# Side-chain requirements for a minibinder against ubiquitin-conjugating enzyme E2 2

The site considered here on ubiquitin-conjugating enzyme E2 2 poses a problem of mixed chemistry. Its strands expose hydrocarbon side chains beside acids, amides and backbone groups, with loops and helices around them. A binder has to cover the nonpolar surface without depriving the polar groups of the hydrogen bonds that water would supply.

Target sequence: MSKSKLPTALIRLQREYRELTLDPPDGITAGPVSEDNFYLWEVLIQGPEGTPFEGGIFPAEMRFPKDYPLAPPTMTFLGEMWHPNIYENGKVCISILHPPGADPNGYEKASERWSPVQTVGMILLSVMSMLAAPNDESPANVNAAKMWRDDREAYEKKVREGVRRSLGLDA

Starting binder, 73 residues: MEEEIEFVIERIKKGDVEEAEKLLNRLISLLKKGKVSDEIYDRAEEVVEEMKDKLPKYRYLIYLRFIEQIRRR

Here is the predicted structure of the unmutated complex.
């Protein structure tokens, strides 16, 4: 039996990077910034077809805790993102990224929160689903959530204007 | 479509630095829309490498990974 001198988190992240490289989700690429820092990954996400994000390319970062996978990473979009479940500073707010046992609203099921069996691939697919279908249960951007609920056309126009700006096109 | 890709590549090569990442994002979006020749993928990867001093550290690597993912489809 070989002895491992690497932290458990690093061994897990190296495995997940290999698996993600072999079978990447469509429209997503992700990986560590260098072999020297597997705890910081860069992500590019293509906006889902049929959504106002369509055609956009959205950079993000994932930061992993030292005790990964016992605690979830954080994910932060680096550019402009107008969405109910993304804070204005870019931080993503969805249940798969919430630690178990932290339930300020009292109604979120523990099975929908972070657990160590969940992977980067599952997080990224959840983010893609979130872009297509905002979750009004836990708004991170109250103004975007209000617009999405009350004036969907204005919401979609604002998102599409951000997409055009991100590509160097005039809005 | 290859004509628009070449136009974007030439803008990047001419040192249009304040829009550097927007031009790369546009390049990725265009490459995703359909098949292009291996020569176009080669040129796209080359221009990303030329951008490494204009981007935040390591950002050019993620663009290269994305181009390679698109190419292998």
């Amino acid at each position: 039996m070989s002895k491992s001198k690497l932290p458990t988190a690093l061994i897990r992240l190296q495995r997940e990077y290999r698996e993600l490289t072999l079978d990447p989700p469509d429209g997503i690429t992700a990986g560590p910034v260098s072999e020297d820092n597997f705890y910081l990954w860069e992500v590019l996400i293509q906006g889902p077809e049929g959504t106002p994000f369509e055609g956009g390319i959205f950079p993000a970062e994932m930061r992993f805790p030292k005790d990964y996978p016992l605690a979830p990473p954080t994910m932060t979009f680096l550019g402009e993102m107008w969405h109910p479940n993304i804070y204005e500073n870019g931080k993503v707010c969805i249940s798969i990224l919430h630690p178990p046992g932290a339930d300020p609203n009292g109604y979120e099921k523990a099975s929908e929160r972070w657990s160590p069996v969940q992977t980067v691939g599952m997080i990224l697919l959840s983010v893609m689903s979130m872009l297509a279908a905002p979750n009004d249960e836990s708004p991170a951007n109250v103004n975007a959530a209000k617009m999405w609920r009350d004036d969907r056309e204005a919401y979609e126009k604002k998102v599409r204007e951000g997409v055009r700006r991100s590509l160097g096109l005039d809005a | 479509m290859e004509e628009e890709i070449e136009f974007v590549i030439e803008r990047i090569k001419k040192g249009d630095v304040e829009e550097a990442e927007k031009l790369l994002n546009r390049l990725i979006s265009l490459l995703k829309k359909g098949k292009v020749s291996d020569e176009i993928y080669d040129r796209a990867e080359e221009v990303v490498e030329e951008m490494k001093d204009k981007l935040p550290k390591y950002r050019y690597l993620i663009y290269l990974r994305f181009i390679e993912q698109i190419r292998r489809r």

All structures and binding effects described here are calculated, and none has been measured. Initially, the binder's helix 4 lies across the target's strands at T29, E42 and L44, while its helix 2 reaches target I57 and the region from S166 to L169. Each step mutates the best design so far and is compared with it. Mutations always refer to the binder, and target residues are identified as such.

## The target's C-terminal end and strand surface

The first step, R26E, decreases predicted affinity and is dropped. The arginine rests against target L169, whereas the glutamate variant cannot be placed reliably on the target. A negative charge may be unwelcome here, but there are no dependable new contacts to confirm this.

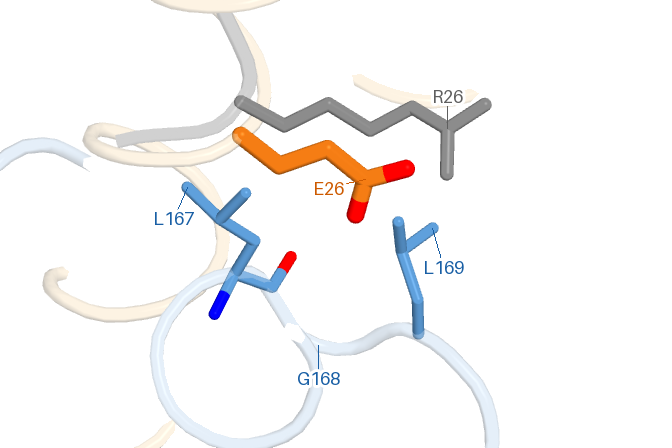
R26E near target L167, G168 and L169, with the old side chain in gray, the new one in orange and target residues in blue. Dashes in these pictures mark polar contacts in a single prediction; the discussion ignores those that don't recur across predictions.

With I62L, in helix 4, predicted affinity increases, and the mutation is retained. Leucine keeps the isoleucine's contacts with target T29, A30, E42 and L44 and adds a backbone hydrogen bond to T29. Its branch lies farther from the backbone, which probably lets the helix settle more comfortably on the strands.

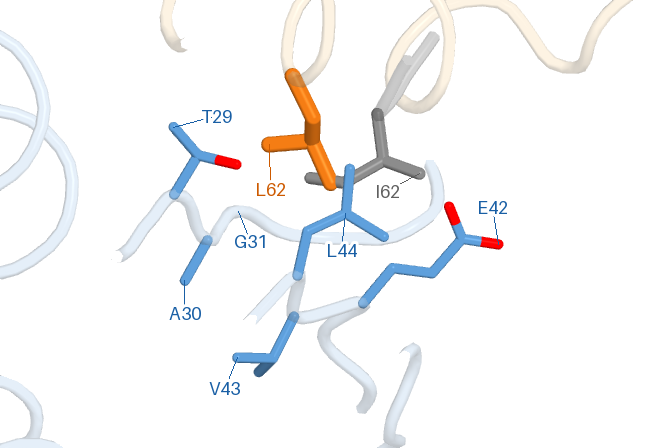
I62L beside target T29, A30, E42 and L44.

F66M, one turn along, also increases predicted affinity and is carried forward. Methionine preserves the ring's contacts with target T29, L44 and I57, gives up G27 and I28, and reaches Q46. A flexible nonpolar chain may suit the helix as it now sits, although the contacts alone do not establish why.

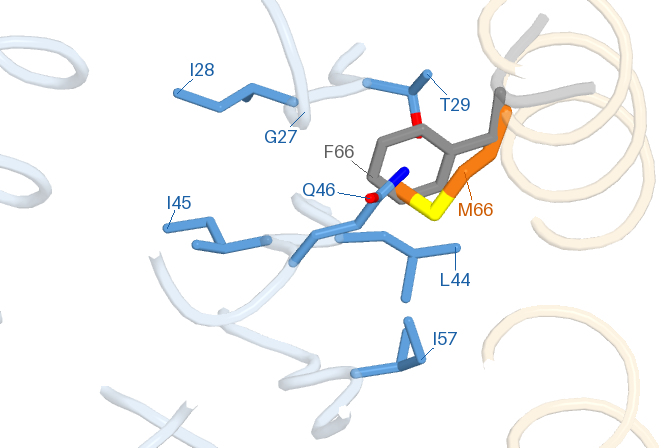
F66M among target G27, I28, T29, L44, Q46 and I57.

The pair Y58V/M66F leaves predicted affinity essentially unchanged and is not kept. Valine loses the tyrosine's contacts with target S34 and E35, including a hydrogen bond, but holds V33 and meets E42. Phenylalanine covers the same residues as methionine, plus target G27. The two effects could be small or could cancel.

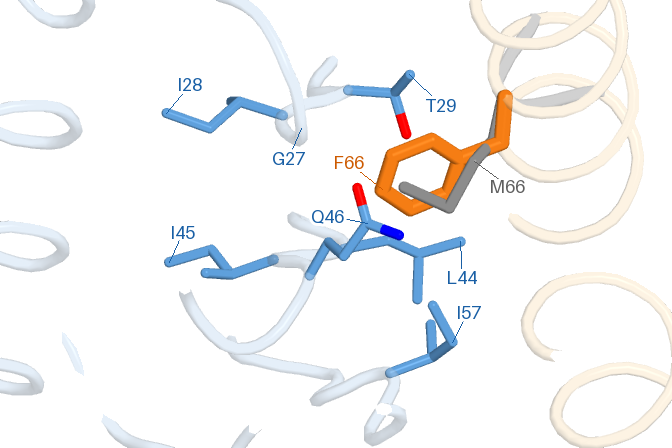
M66F among target G27, T29, L44, Q46 and I57.

## Helix 2 and the margins of the strands

Predicted affinity increases with R26G/K32S, which becomes the best design so far. Both mutations shorten helix 2 side chains: glycine only grazes target L167 and L169, and serine lacks the lysine's hydrogen bond to target Q46. Meanwhile, binder S29 reaches target L167, binder L30 reaches target L169, and binder R73 forms a salt bridge with target D26. Removing bulk may let neighbors approach, though neither mutation can be credited separately.

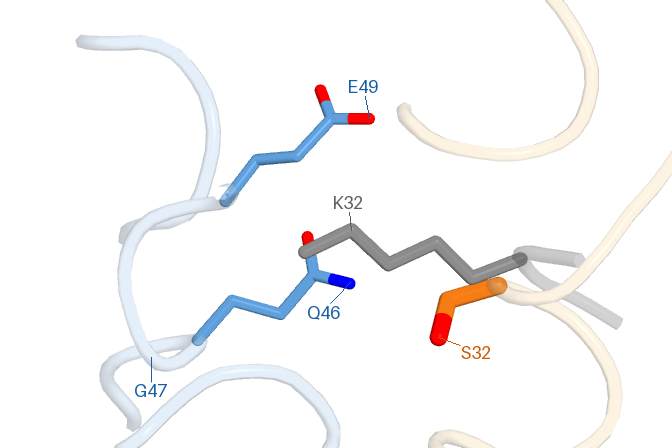
K32S beside target Q46.

K22E/G26T/R59K/L62V decreases predicted affinity sharply and is discarded. Glutamate loses the lysine's contacts with target S166 and G168, and the shorter valine no longer reaches target E42 or V43. Threonine touches target L169, and K59 preserves the salt bridge to target E42. The losses at binder positions 22 and 62 are plausible causes, but neither is isolated.

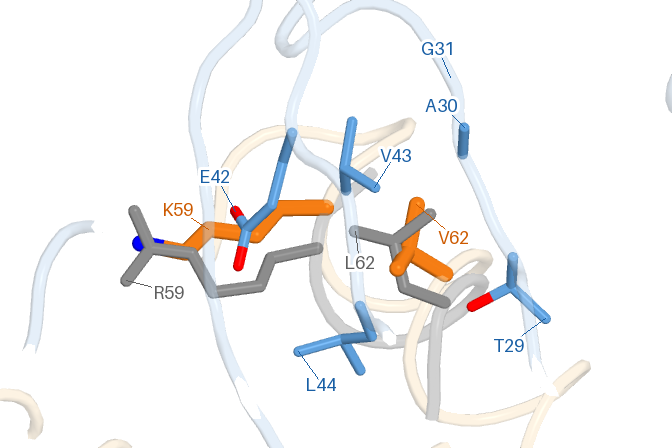
L62V and R59K near target T29, A30, E42, V43 and L44.

Y63I makes little difference to predicted affinity, so tyrosine stays. The ring lies against target L44, which isoleucine scarcely reaches, suggesting that this helix 4 contact is peripheral.

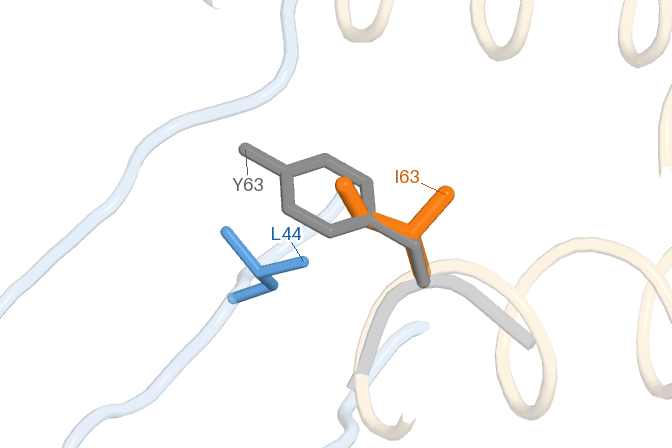
Y63I beside target L44.

A large decrease in predicted affinity follows L23I/N25K/L30F/L62V, and the set is rejected. Lysine keeps the asparagine's contact with target I57 and adds P59, but neither I23 nor F30 maintains contact near target L169. Valine withdraws from target E42, V43 and L44. Its presence in both sharp declines suggests that it is too short, although the other mutations may contribute.

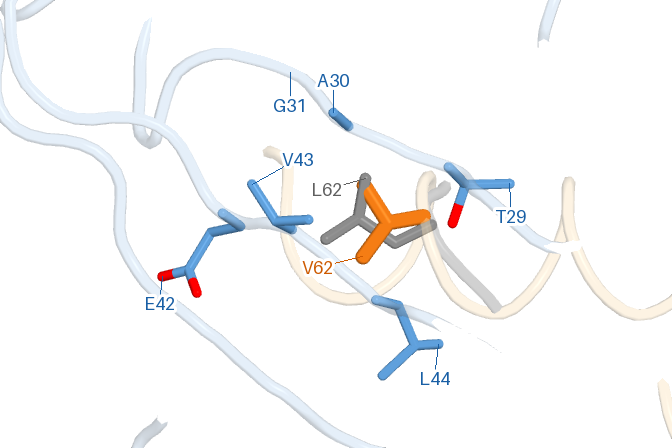
L62V near target T29, A30, E42, V43 and L44.

N25L increases predicted affinity and is adopted. Asparagine touches target I57, while leucine spans both I57 and P59, and binder M66 regains its own contact with target I57. Replacing an amide with a hydrocarbon probably suits this patch, whose side chains offer no hydrogen-bonding partner.

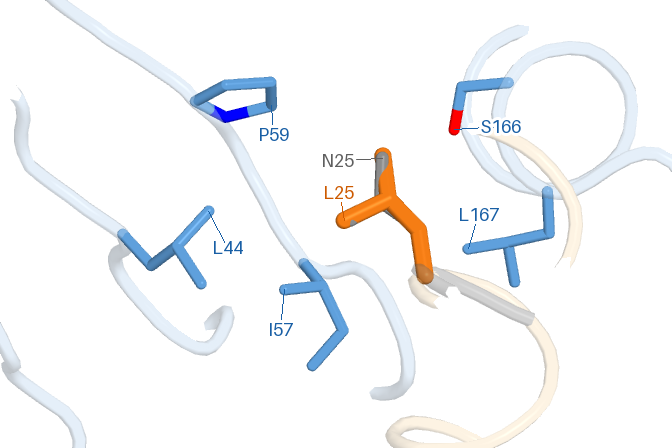
N25L beside target I57 and P59.

## The flanks of the interface

On its own, Y58V holds predicted affinity about level and is not retained. Tyrosine hydrogen-bonds to target E35 and, through its backbone, to V33. Valine gives up these bonds and sits against target P32, V33 and E42. This position near the start of helix 4 appears to accept either arrangement.

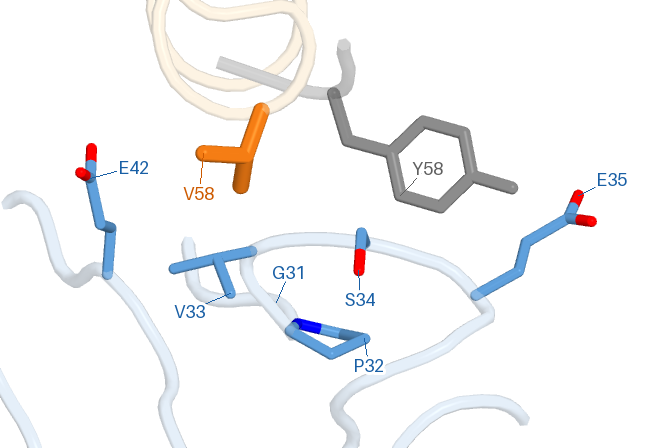
Y58V near target P32, V33, S34, E35 and E42.

Predicted affinity is likewise steady with L30I, and leucine remains. Both isomers touch target L169, so the exact branching seems to matter little for this contact.

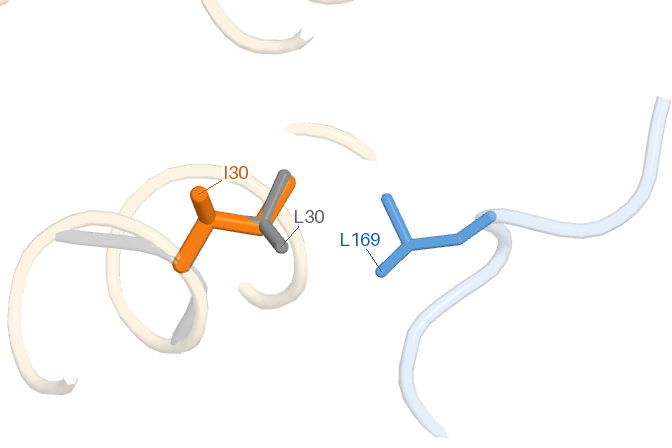
L30I beside target L169.

With L30R/Y58R/R59L/Q69N, predicted affinity decreases markedly, and the mutations are dropped. R30 still meets target L169, but brings charge to a nonpolar neighbor. R58 keeps target V33 and S34 while losing E35. L59 cannot form the salt bridge to target E42, and the shorter N69 exchanges hydrogen bonds to the backbone of target G27 and I28 for one to T29. The lost polar pairings may matter, but their shares are unknown.

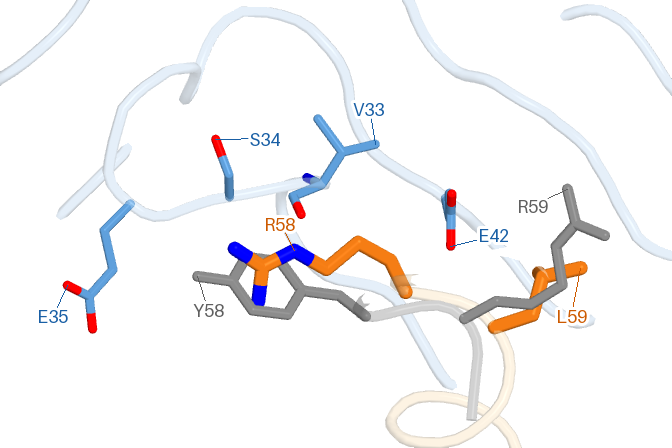
Y58R and R59L near target V33, S34, E35 and E42, with the old binder superimposed on the new pose.

## The center of the strands and the adjoining loops

M66H decreases predicted affinity and is set aside. Histidine forms hydrogen bonds to target T29 and Q46 but loses the methionine's contact with I57, and binder R73 loses its bond to target Q46. The new bonds apparently do not repay the cost of placing a polar ring on a partly hydrophobic surface.

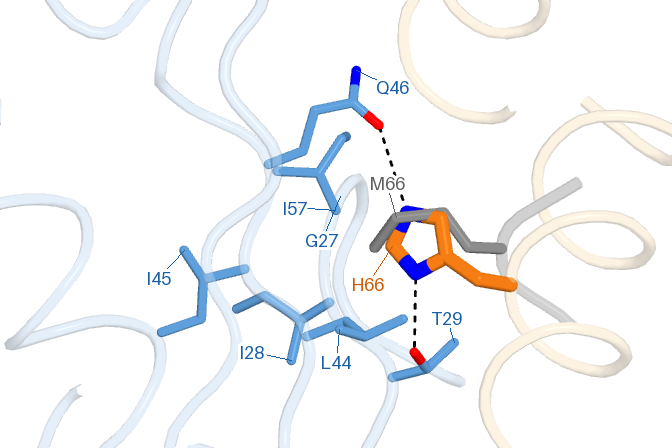
M66H among target T29, L44, Q46 and I57.

V8I/L30Y/S32H/P56G produces a steep decrease in predicted affinity and is not kept. I8 loses the valine's contact with target L169, and G56 loses the proline's contact with target V33. Y30 still touches target L169, while H32 hydrogen-bonds to target Q46 and the G55 backbone. Binder S29 loses its own bond to that backbone, so the larger side chains may displace helix 2, though no single cause can be assigned.

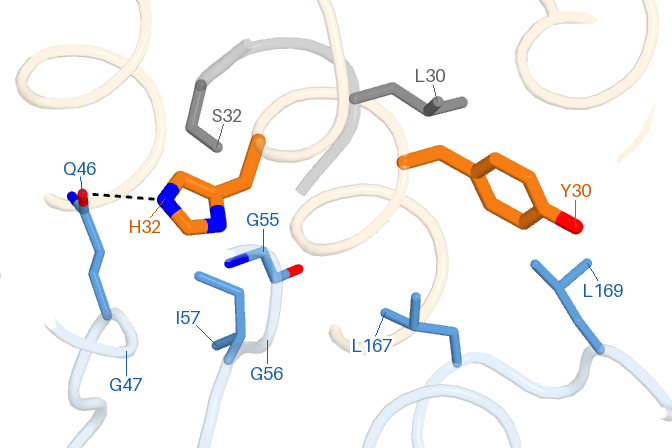
S32H and L30Y near target Q46, G55, I57 and L169.

For M66K, predicted affinity decreases strongly, and methionine stays. Lysine retains target T29 and L44 and hydrogen-bonds to Q46, but abandons G27, I28 and I57. Binder Q69 also loses its bond to the target G27 backbone. Partly burying a charge probably costs even more than burying histidine's polar ring.

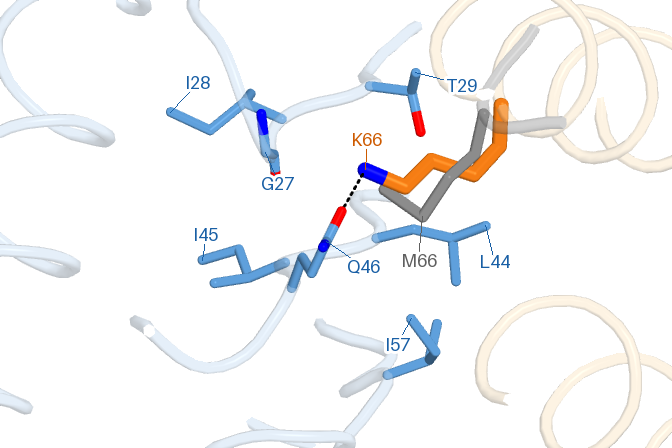
M66K among target G27, I28, T29, L44, Q46 and I57.

G15A/P56S/Y58V/M66F increases predicted affinity and is retained. Loop position 15 has no stable target contact before or after, and S56 gives up the proline's contact with target V33. Valine again trades target S34 and E35 for P32 and E42, while phenylalanine covers the methionine's partners except target I28. Because Y58V/M66F was neutral in an earlier background, the gain may involve the loop mutations or the changes accumulated since. The contacts do not settle the question.

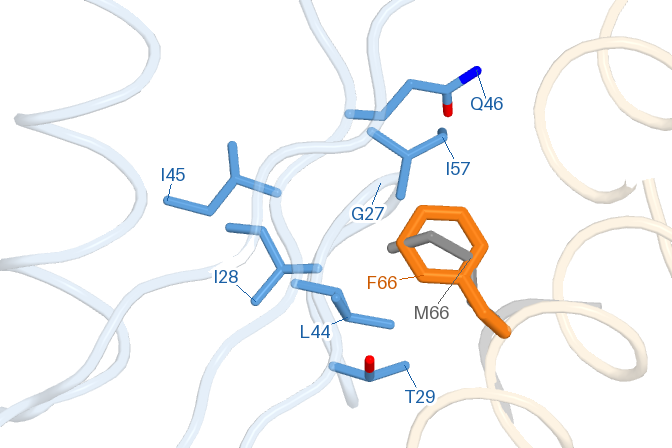
M66F among target G27, T29, L44, Q46 and I57.

## What the target asks of a binder

This last design is the best overall, with a confidently modelled interface and a predicted affinity far above that of the start. It carries G15A/N25L/R26G/K32S/P56S/Y58V/I62L, with position 66 restored to phenylalanine.

Final sequence: MEEEIEFVIERIKKADVEEAEKLLLGLISLLSKGKVSDEIYDRAEEVVEEMKDKLSKVRYLLYLRFIEQIRRR

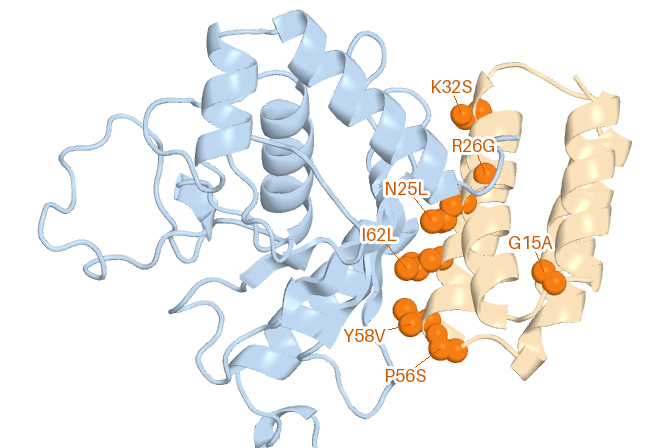
The final complex, with the target in pale blue, the binder in pale orange and side chains that differ from the start as orange spheres.

The predictions favor a nonpolar center built from three binder positions: leucine at 62 over target T29, A30 and L44, methionine or phenylalanine at 66 over target T29, L44 and I57, and leucine at 25 against target I57 and P59. Around it, the favored designs keep binder R59 paired with target E42, binder Q69 bonded to the backbone of target G27 and I28, and binder R73 paired with target D26, although none of these is tested alone.

On helix 2, the predictions favor small residues at 26 and 32, taken together, and leucine or isoleucine at 30 against target L169. Binder positions 58 and 63 tolerate smaller aliphatic side chains. They weigh against glutamate at 26 and histidine or lysine at 66, even where these last two add hydrogen bonds. Valine at 62 and aromatic rings at 30 are also best avoided, on the weaker evidence of combined mutations.